# Minibinder design against aldolase FrzH

The target is aldolase FrzH from leotiomyceta.

Target sequence: MAKHITSSEYDAVIATAYCYVEAMEKGSSKRAKEGFHPDGGIYGYVDGEFKGGSISNLFDFLDQSPEGHKIKAHLDVIAMTPTTAIVKTEVEMNPPETDYTDFLGMVKIDGKWQIVSKIFHSYPR

Starting binder: MERWLVLVRAKTDKGKLFGYVIVLPADYSLEELRKIALKEAEEYAKREGLKIVEAKFSFKKISH

Predicted complex (target, then binder):
Amino acid sequence: MAKHITSSEYDAVIATAYCYVEAMEKGSSKRAKEGFHPDGGIYGYVDGEFKGGSISNLFDFLDQSPEGHKIKAHLDVIAMTPTTAIVKTEVEMNPPETDYTDFLGMVKIDGKWQIVSKIFHSYPR
Amino acid sequence: MERWLVLVRAKTDKGKLFGYVIVLPADYSLEELRKIALKEAEEYAKREGLKIVEAKFSFKKISH
Repeated sequence: MAKHITSSEYDAVIATAYCYVEAMEKGSSKRAKEGFHPDGGIYGYVDGEFKGGSISNLFDFLDQSPEGHKIKAHLDVIAMTPTTAIVKTEVEMNPPETDYTDFLGMVKIDGKWQIVSKIFHSYPR
Repeated sequence: MERWLVLVRAKTDKGKLFGYVIVLPADYSLEELRKIALKEAEEYAKREGLKIVEAKFSFKKISH
């Protein structure tokens, strides 16, 4: 028997990733906190230096970021089960002139999809 | 100043679903927003070897 994932579950996963994109556009952690699990982690390189730790590091970064970014983003659900998902997010921003590729790990907890990990790479232009 | 944050949720001919997000000027009508966002989502899908067979739109006016 095939393991079914409904279109509404895909929609919910995309909506959760969208909270992150909205937060990046706004320069505020408020929407990000609606999508991220508070015990989540973030890992990636910034200016050639590895950074890793609590998702609160992302929230602090967002709260210090300017707003008004031009954004284009693709939110690709590359894997799903009934309780887990991996979303590849490709974000083009200006300003700053930087692209990001993120792999967002998600779990459905008490009926709500939440991002528990962000693994990223930045591409300065 | 005000702008539109547009989300396209696309269903494709191979069963894959994706989202596309774009920021567009505030003086566009909802019909113009739909056309532009869909066209860009279709260009992305084409590069991925996919064809959009259904699209849903969310519009949020944002200010800075």

None of these binders has been made or tested, so all structures and effects on binding are predictions.

## Round 1: Y20->W

Y20->W gives weaker predicted binding than the starting design, which remains the current lead. Y20, on the binder's second strand, rests against target A73 and H74. The tryptophan variant has no reliable modelled placement, perhaps because the larger ring fits poorly over that target strand.

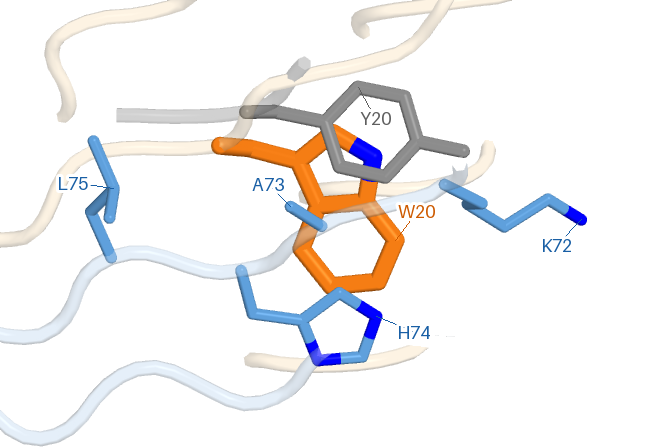
Y20->W beside target K72, A73, H74 and L75, with the old side chain in gray, the new one in orange and target residues in blue. In every panel, a dashed line is a polar contact in that particular model; the text counts only contacts that most of the models share.

## Round 2: V21->M

With V21->M, predicted binding is much weaker, and the substitution is dropped. Binder V21, also on strand 2, makes backbone hydrogen bonding with target A73 and nestles among target Y18, V21, A73 and L75. The variant cannot be positioned with confidence. This hydrophobic pocket may have little room for anything bigger than valine.

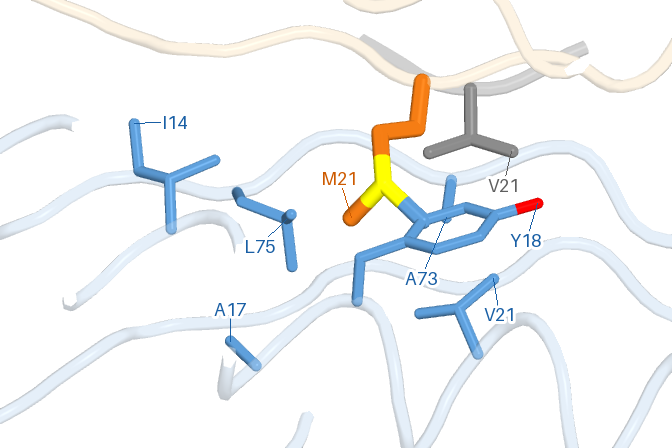
V21->M among target I14, A17, Y18, V21, A73 and L75.

## Round 3: R9->Q + F18->Y + K60->E

Predicted binding is essentially unchanged by R9->Q + F18->Y + K60->E, so the current lead stays. On binder strand 1, R9 only grazes target D11 and I14, whereas Q9 hydrogen-bonds to the D11 backbone and leans on I14. Binder F18, on strand 2, brushes target I14 and L75, while its tyrosine replacement meets target D76.

On binder strand 3, K60 has a salt bridge to target E22 but lies near the like-charged R31. E60 instead pairs with target K26 and sits unfavorably near E22. Binder V23 also gains contact with target E25, while binder H64 loses its hold on E25 and G68. These gains and losses may cancel.

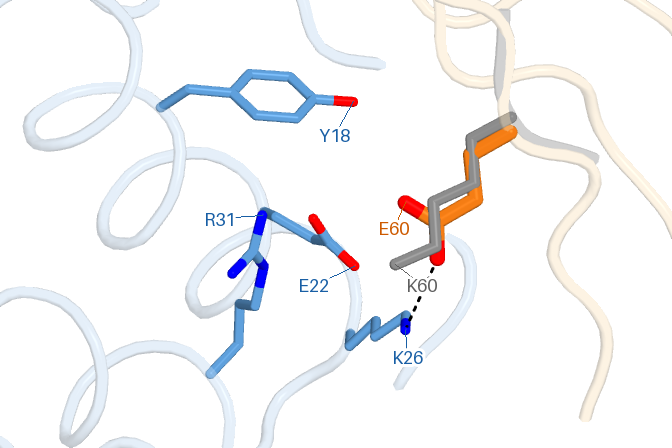
K60->E with target Y18, E22, K26 and R31.

## Round 4: L7->I

L7->I makes predicted binding weaker and is not kept. Binder L7, on strand 1, lies against Y18 of the target helix, and the variant's placement is uncertain. Isoleucine is just as hydrophobic but branches nearer the backbone, so shape is the likely problem.

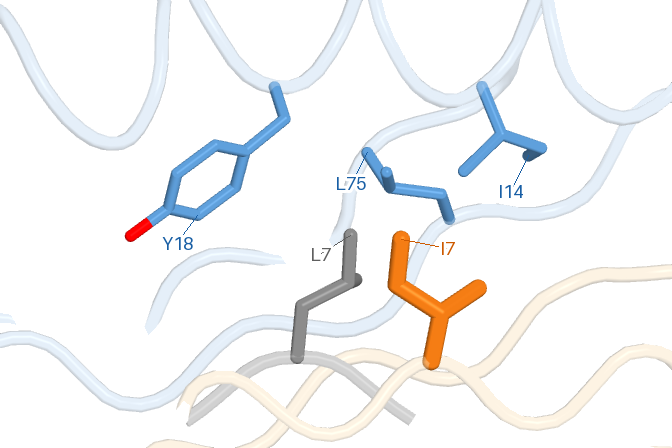
L7->I near target I14, Y18 and L75.

## Round 5: L5->S + I22->V + E40->A

The combination L5->S + I22->V + E40->A is set aside, as its predicted binding is weaker. In the current lead, L5 on strand 1 touches target Y18 and E22. Target K72 is held by both I22 on binder strand 2 and a salt bridge from E40 on the binder's helix. No dependable complex emerges for the variant. Less nonpolar surface and the missing charge could each contribute.

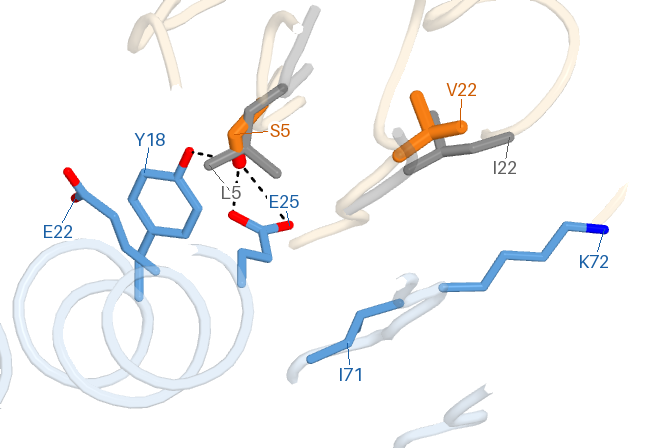
L5->S and I22->V with target Y18, E22, E25, I71 and K72.

## Round 6: F18->W

Predicted binding becomes far weaker with F18->W, which is discarded. Binder F18 makes only glancing contact with target I14 and L75, and the variant has no trustworthy placement. Tyrosine was tolerated here alongside other substitutions in round 3, suggesting room for a single ring but not for an indole.

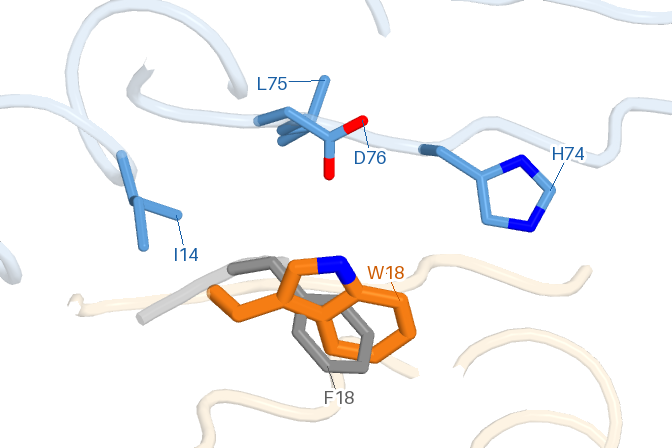
F18->W, laid onto the earlier design's pose, with target I14, H74, L75 and D76.

## Round 7: R3->Y

R3->Y yields stronger predicted binding, and this design becomes the current lead. R3, early in binder strand 1, forms a salt bridge with target E25 and hydrogen-bonds to the loop backbone at target G68 and H69. Y3 has no lasting contact with the target. Binder L17 also loses touch with target S7, and binder H64 loses its hydrogen bond to target E67. The contacts do not explain the gain, though the arginine's polar interactions appear dispensable.

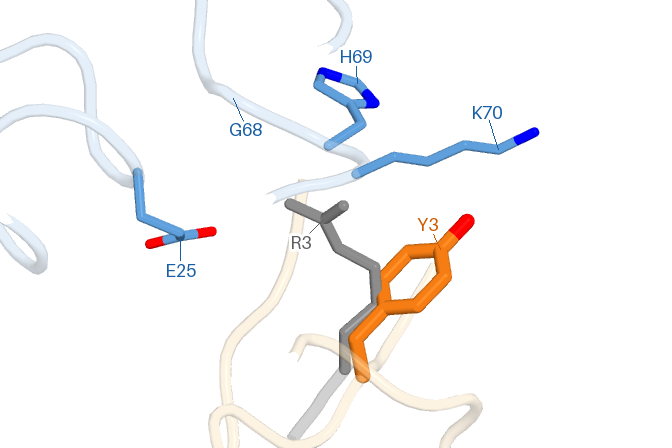
R3->Y beside target E25, G68, H69 and K70.

## Round 8: L7->V + V21->I + I22->R

Against the new lead, L7->V + V21->I + I22->R shows much weaker predicted binding and is rejected. In the lead, L7 covers target I14 and Y18, binder V21 sits among target Y18, V21 and A73, and I22 touches target K72. How the variant would dock is unclear. Valine shortens the reach at position 7, isoleucine may crowd the pocket, and arginine brings positive charge near a lysine, but their effects cannot be separated.

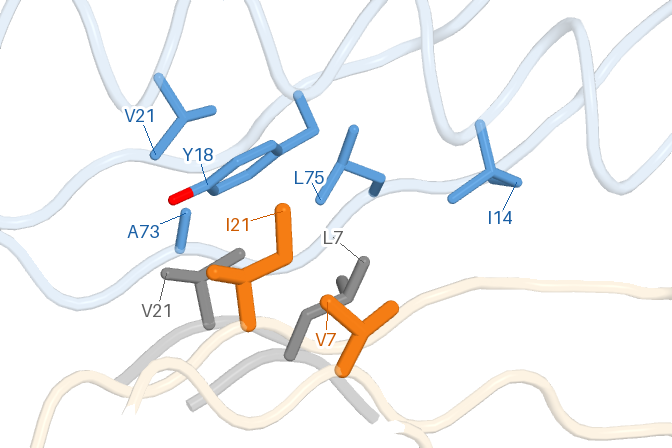
V21->I and L7->V among target I14, Y18, V21, A73 and L75.

## Round 9: E40->H

E40->H leaves predicted binding far weaker, so the glutamate stays. Binder E40 forms the salt bridge to target K72, which a mostly neutral histidine cannot replace. That loss plausibly explains why the variant finds no convincing position on the target.

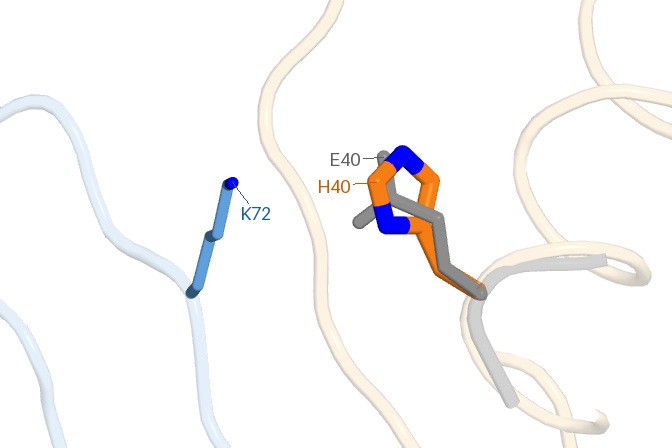
E40->H next to target K72.

## Round 10: Y20->E + V21->I + E40->K

Much weaker predicted binding follows from Y20->E + V21->I + E40->K, and none is carried forward. The substitutions remove the ring that lies on target H74, enlarge the pocket residue by target Y18 and A73, and reverse the charge facing target K72. The modelled complex is unreliable, and any of these could be responsible.

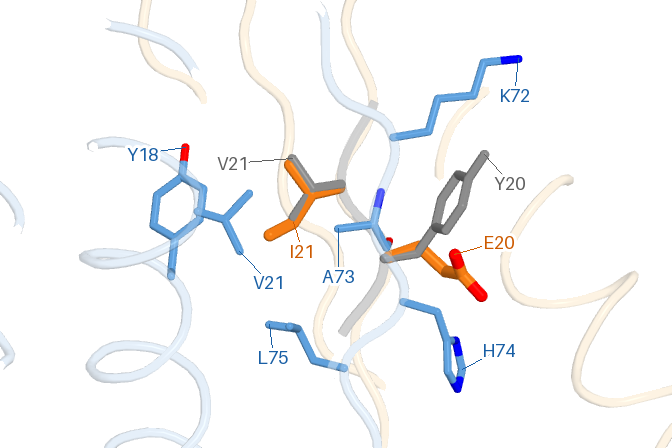
V21->I and Y20->E with target Y18, V21, K72, A73, H74 and L75.

## Round 11: E40->R

For E40->R, predicted binding is much weaker and the current lead stands. Arginine puts a positive charge where the binder's salt bridge to target K72 was, and no credible docked arrangement results. Alanine, histidine, lysine and arginine here have all appeared in weaker designs, which points to a need for the negative charge.

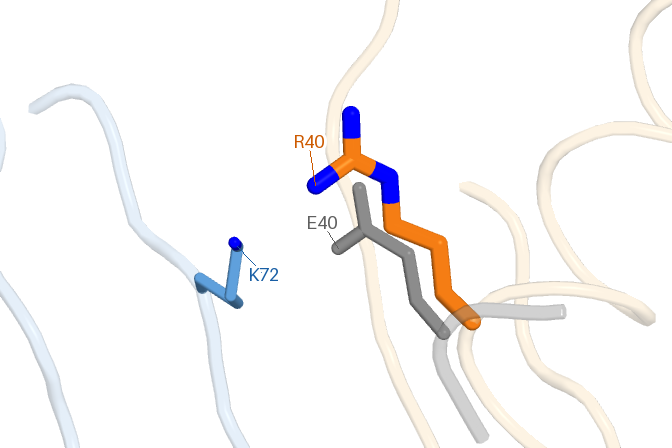
E40->R next to target K72.

## Round 12: L5->F

Predicted binding is weaker with L5->F, which is not adopted. Binder L5 touches target Y18, while F5 spreads across target Y18, V21, E22 and E25. However, binder V21 loses side-chain contact with target A73, and K56 on binder strand 3 loses its salt bridge to target D11. The ring seems to win local contact by disturbing the fit elsewhere.

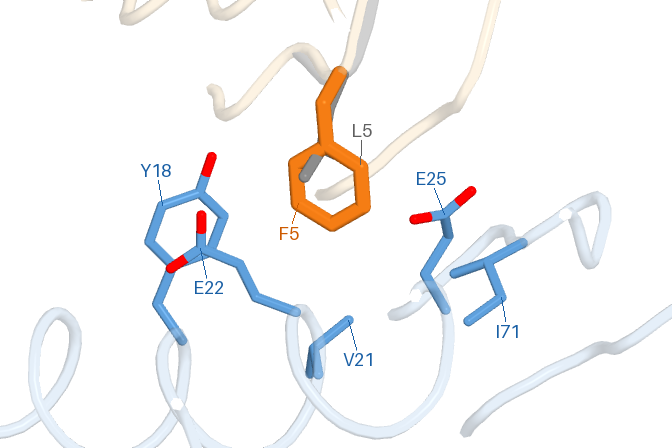
L5->F against target Y18, V21, E22, E25 and I71.

## Round 13: L5->N + L7->I + R9->W

L5->N + L7->I + R9->W results in far weaker predicted binding and is dropped. All lie on binder strand 1, where L5 meets target Y18, L7 meets I14 and Y18, and R9 meets I14. The variant's position is unresolved. L7->I was unfavorable alone in round 4, and a polar N5 or bulky W9 may further spoil the fit against the target helix.

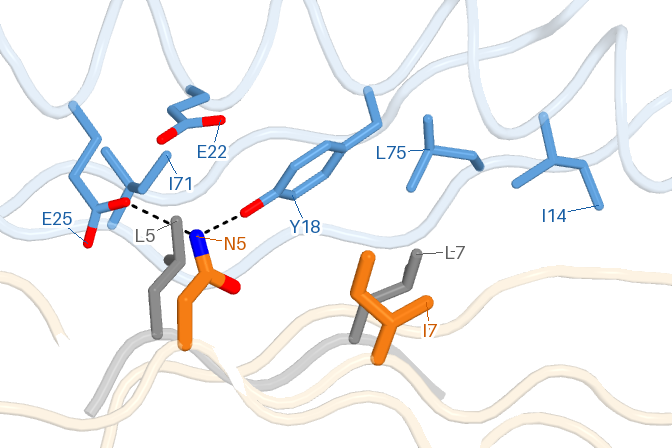
L5->N and L7->I with target I14, Y18, E22, E25, I71 and L75.

## Round 14: L17->H

With L17->H, predicted binding is much stronger, making this the current lead. On binder strand 2, leucine and histidine alike lie against target Y10 and share backbone hydrogen bonding with target V77. Elsewhere, binder R9 gains contact with target D11, including a hydrogen bond to its backbone, and binder Y20 reaches target K72. Binder V23 loses its backbone pairing with target I71. A polar ring may suit the tyrosine neighbor, but the contacts do not clearly account for so large a gain.

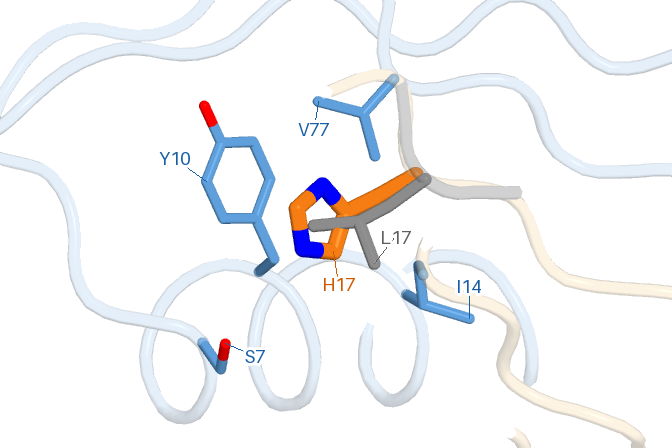
L17->H beside target S7, Y10, I14 and V77.

## Round 15: R9->M + Y44->W + E48->R

R9->M + Y44->W + E48->R produces stronger predicted binding, and all are carried into the new lead. Binder M9 keeps arginine's contact with target D11 and I14 but lacks its hydrogen bond. On the binder's helix, W44 still covers target H74 and D76, without tyrosine's hydrogen bonds to them. Binder E48 has no persistent target contact, while R48 just reaches target E90.

Binder K16 gains a salt bridge to target D76 and a hydrogen bond to the V77 backbone, and binder V23 pairs with target I71 again. Binder F18 and Y20 lose touch with target D76 and K72, respectively. Better seating along the target strand may be the cause, but no single substitution can be credited.

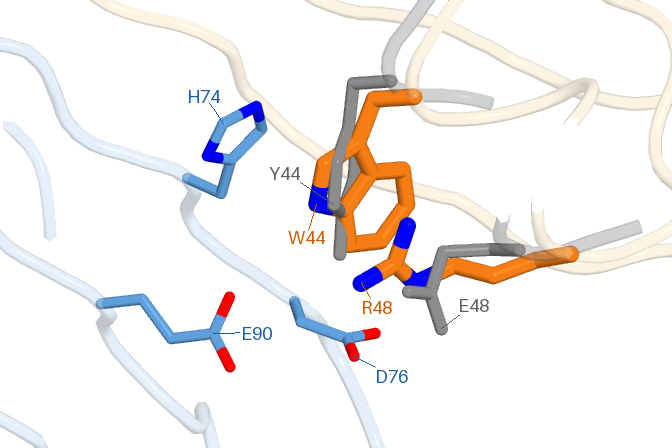
Y44->W and E48->R with target H74, D76 and E90.

## Round 16: L7->I

In this background, L7->I makes predicted binding far weaker, and leucine is retained. Binder I7 still touches target Y18, but binder L5 shifts from Y18 to target E22. Binder V8 gains a backbone hydrogen bond to Y18, and binder K60 moves clear of target R31. Binder H17 gains a hydrogen bond to target S7 but loses its backbone pairing with target V77. The altered branching probably shifts the binder's sheet, loosening one end of the strand pairing.

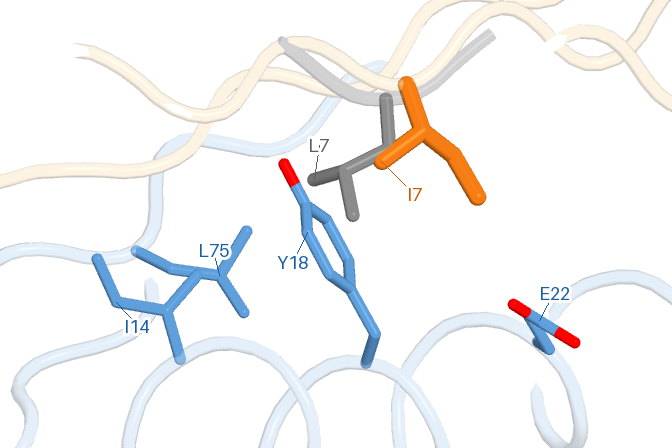
L7->I near target I14, Y18, E22 and L75.

## Final design

The best design comes from round 15 and carries R3->Y + R9->M + L17->H + Y44->W + E48->R. Its predicted binding is much stronger than that of the starting binder, and its interface is modelled with confidence.

Final sequence: MEYWLVLVMAKTDKGKHFGYVIVLPADYSLEELRKIALKEAEEWAKRRGLKIVEAKFSFKKISH

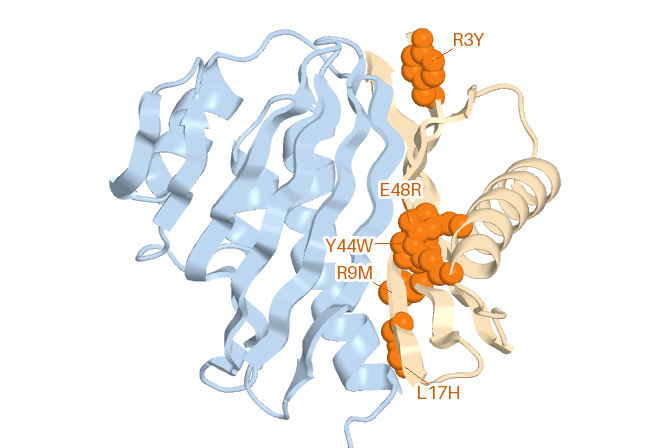
The whole final complex, with the target in pale blue, the binder in pale orange and side chains that differ from the start as orange spheres.

## What the predictions favor against FrzH

The predictions favor a binder strand paired along the target's, with binder H17, G19, V21 and V23 hydrogen-bonding through the backbone to target V77, L75, A73 and I71. Beside this, closely fitted hydrophobic side chains surround target Y18: leucine at binder positions 5 and 7, and valine at 21. Histidine at binder position 17, against target S7 and Y10, gives the largest gain from a single substitution.

Binder position 40 appears to need a negative charge for target K72, which binder I22 also touches. The final design adds salt bridges from binder K16, K56 and K60 to target D76, D11 and E22. Binder Y20 and W44 lay aromatic rings over target H74, and binder M9 covers target I14, though W44 and M9 were tried only within a group. Tyrosine is preferred to arginine at binder position 3 despite making no lasting target contact.

The predictions argue against extra bulk at binder positions 5 and 21, tryptophan at 18 or 20, branching near the backbone at 7, and a neutral or positive residue at 40. Extra local contact is not worth having when it unsettles the rest of the interface.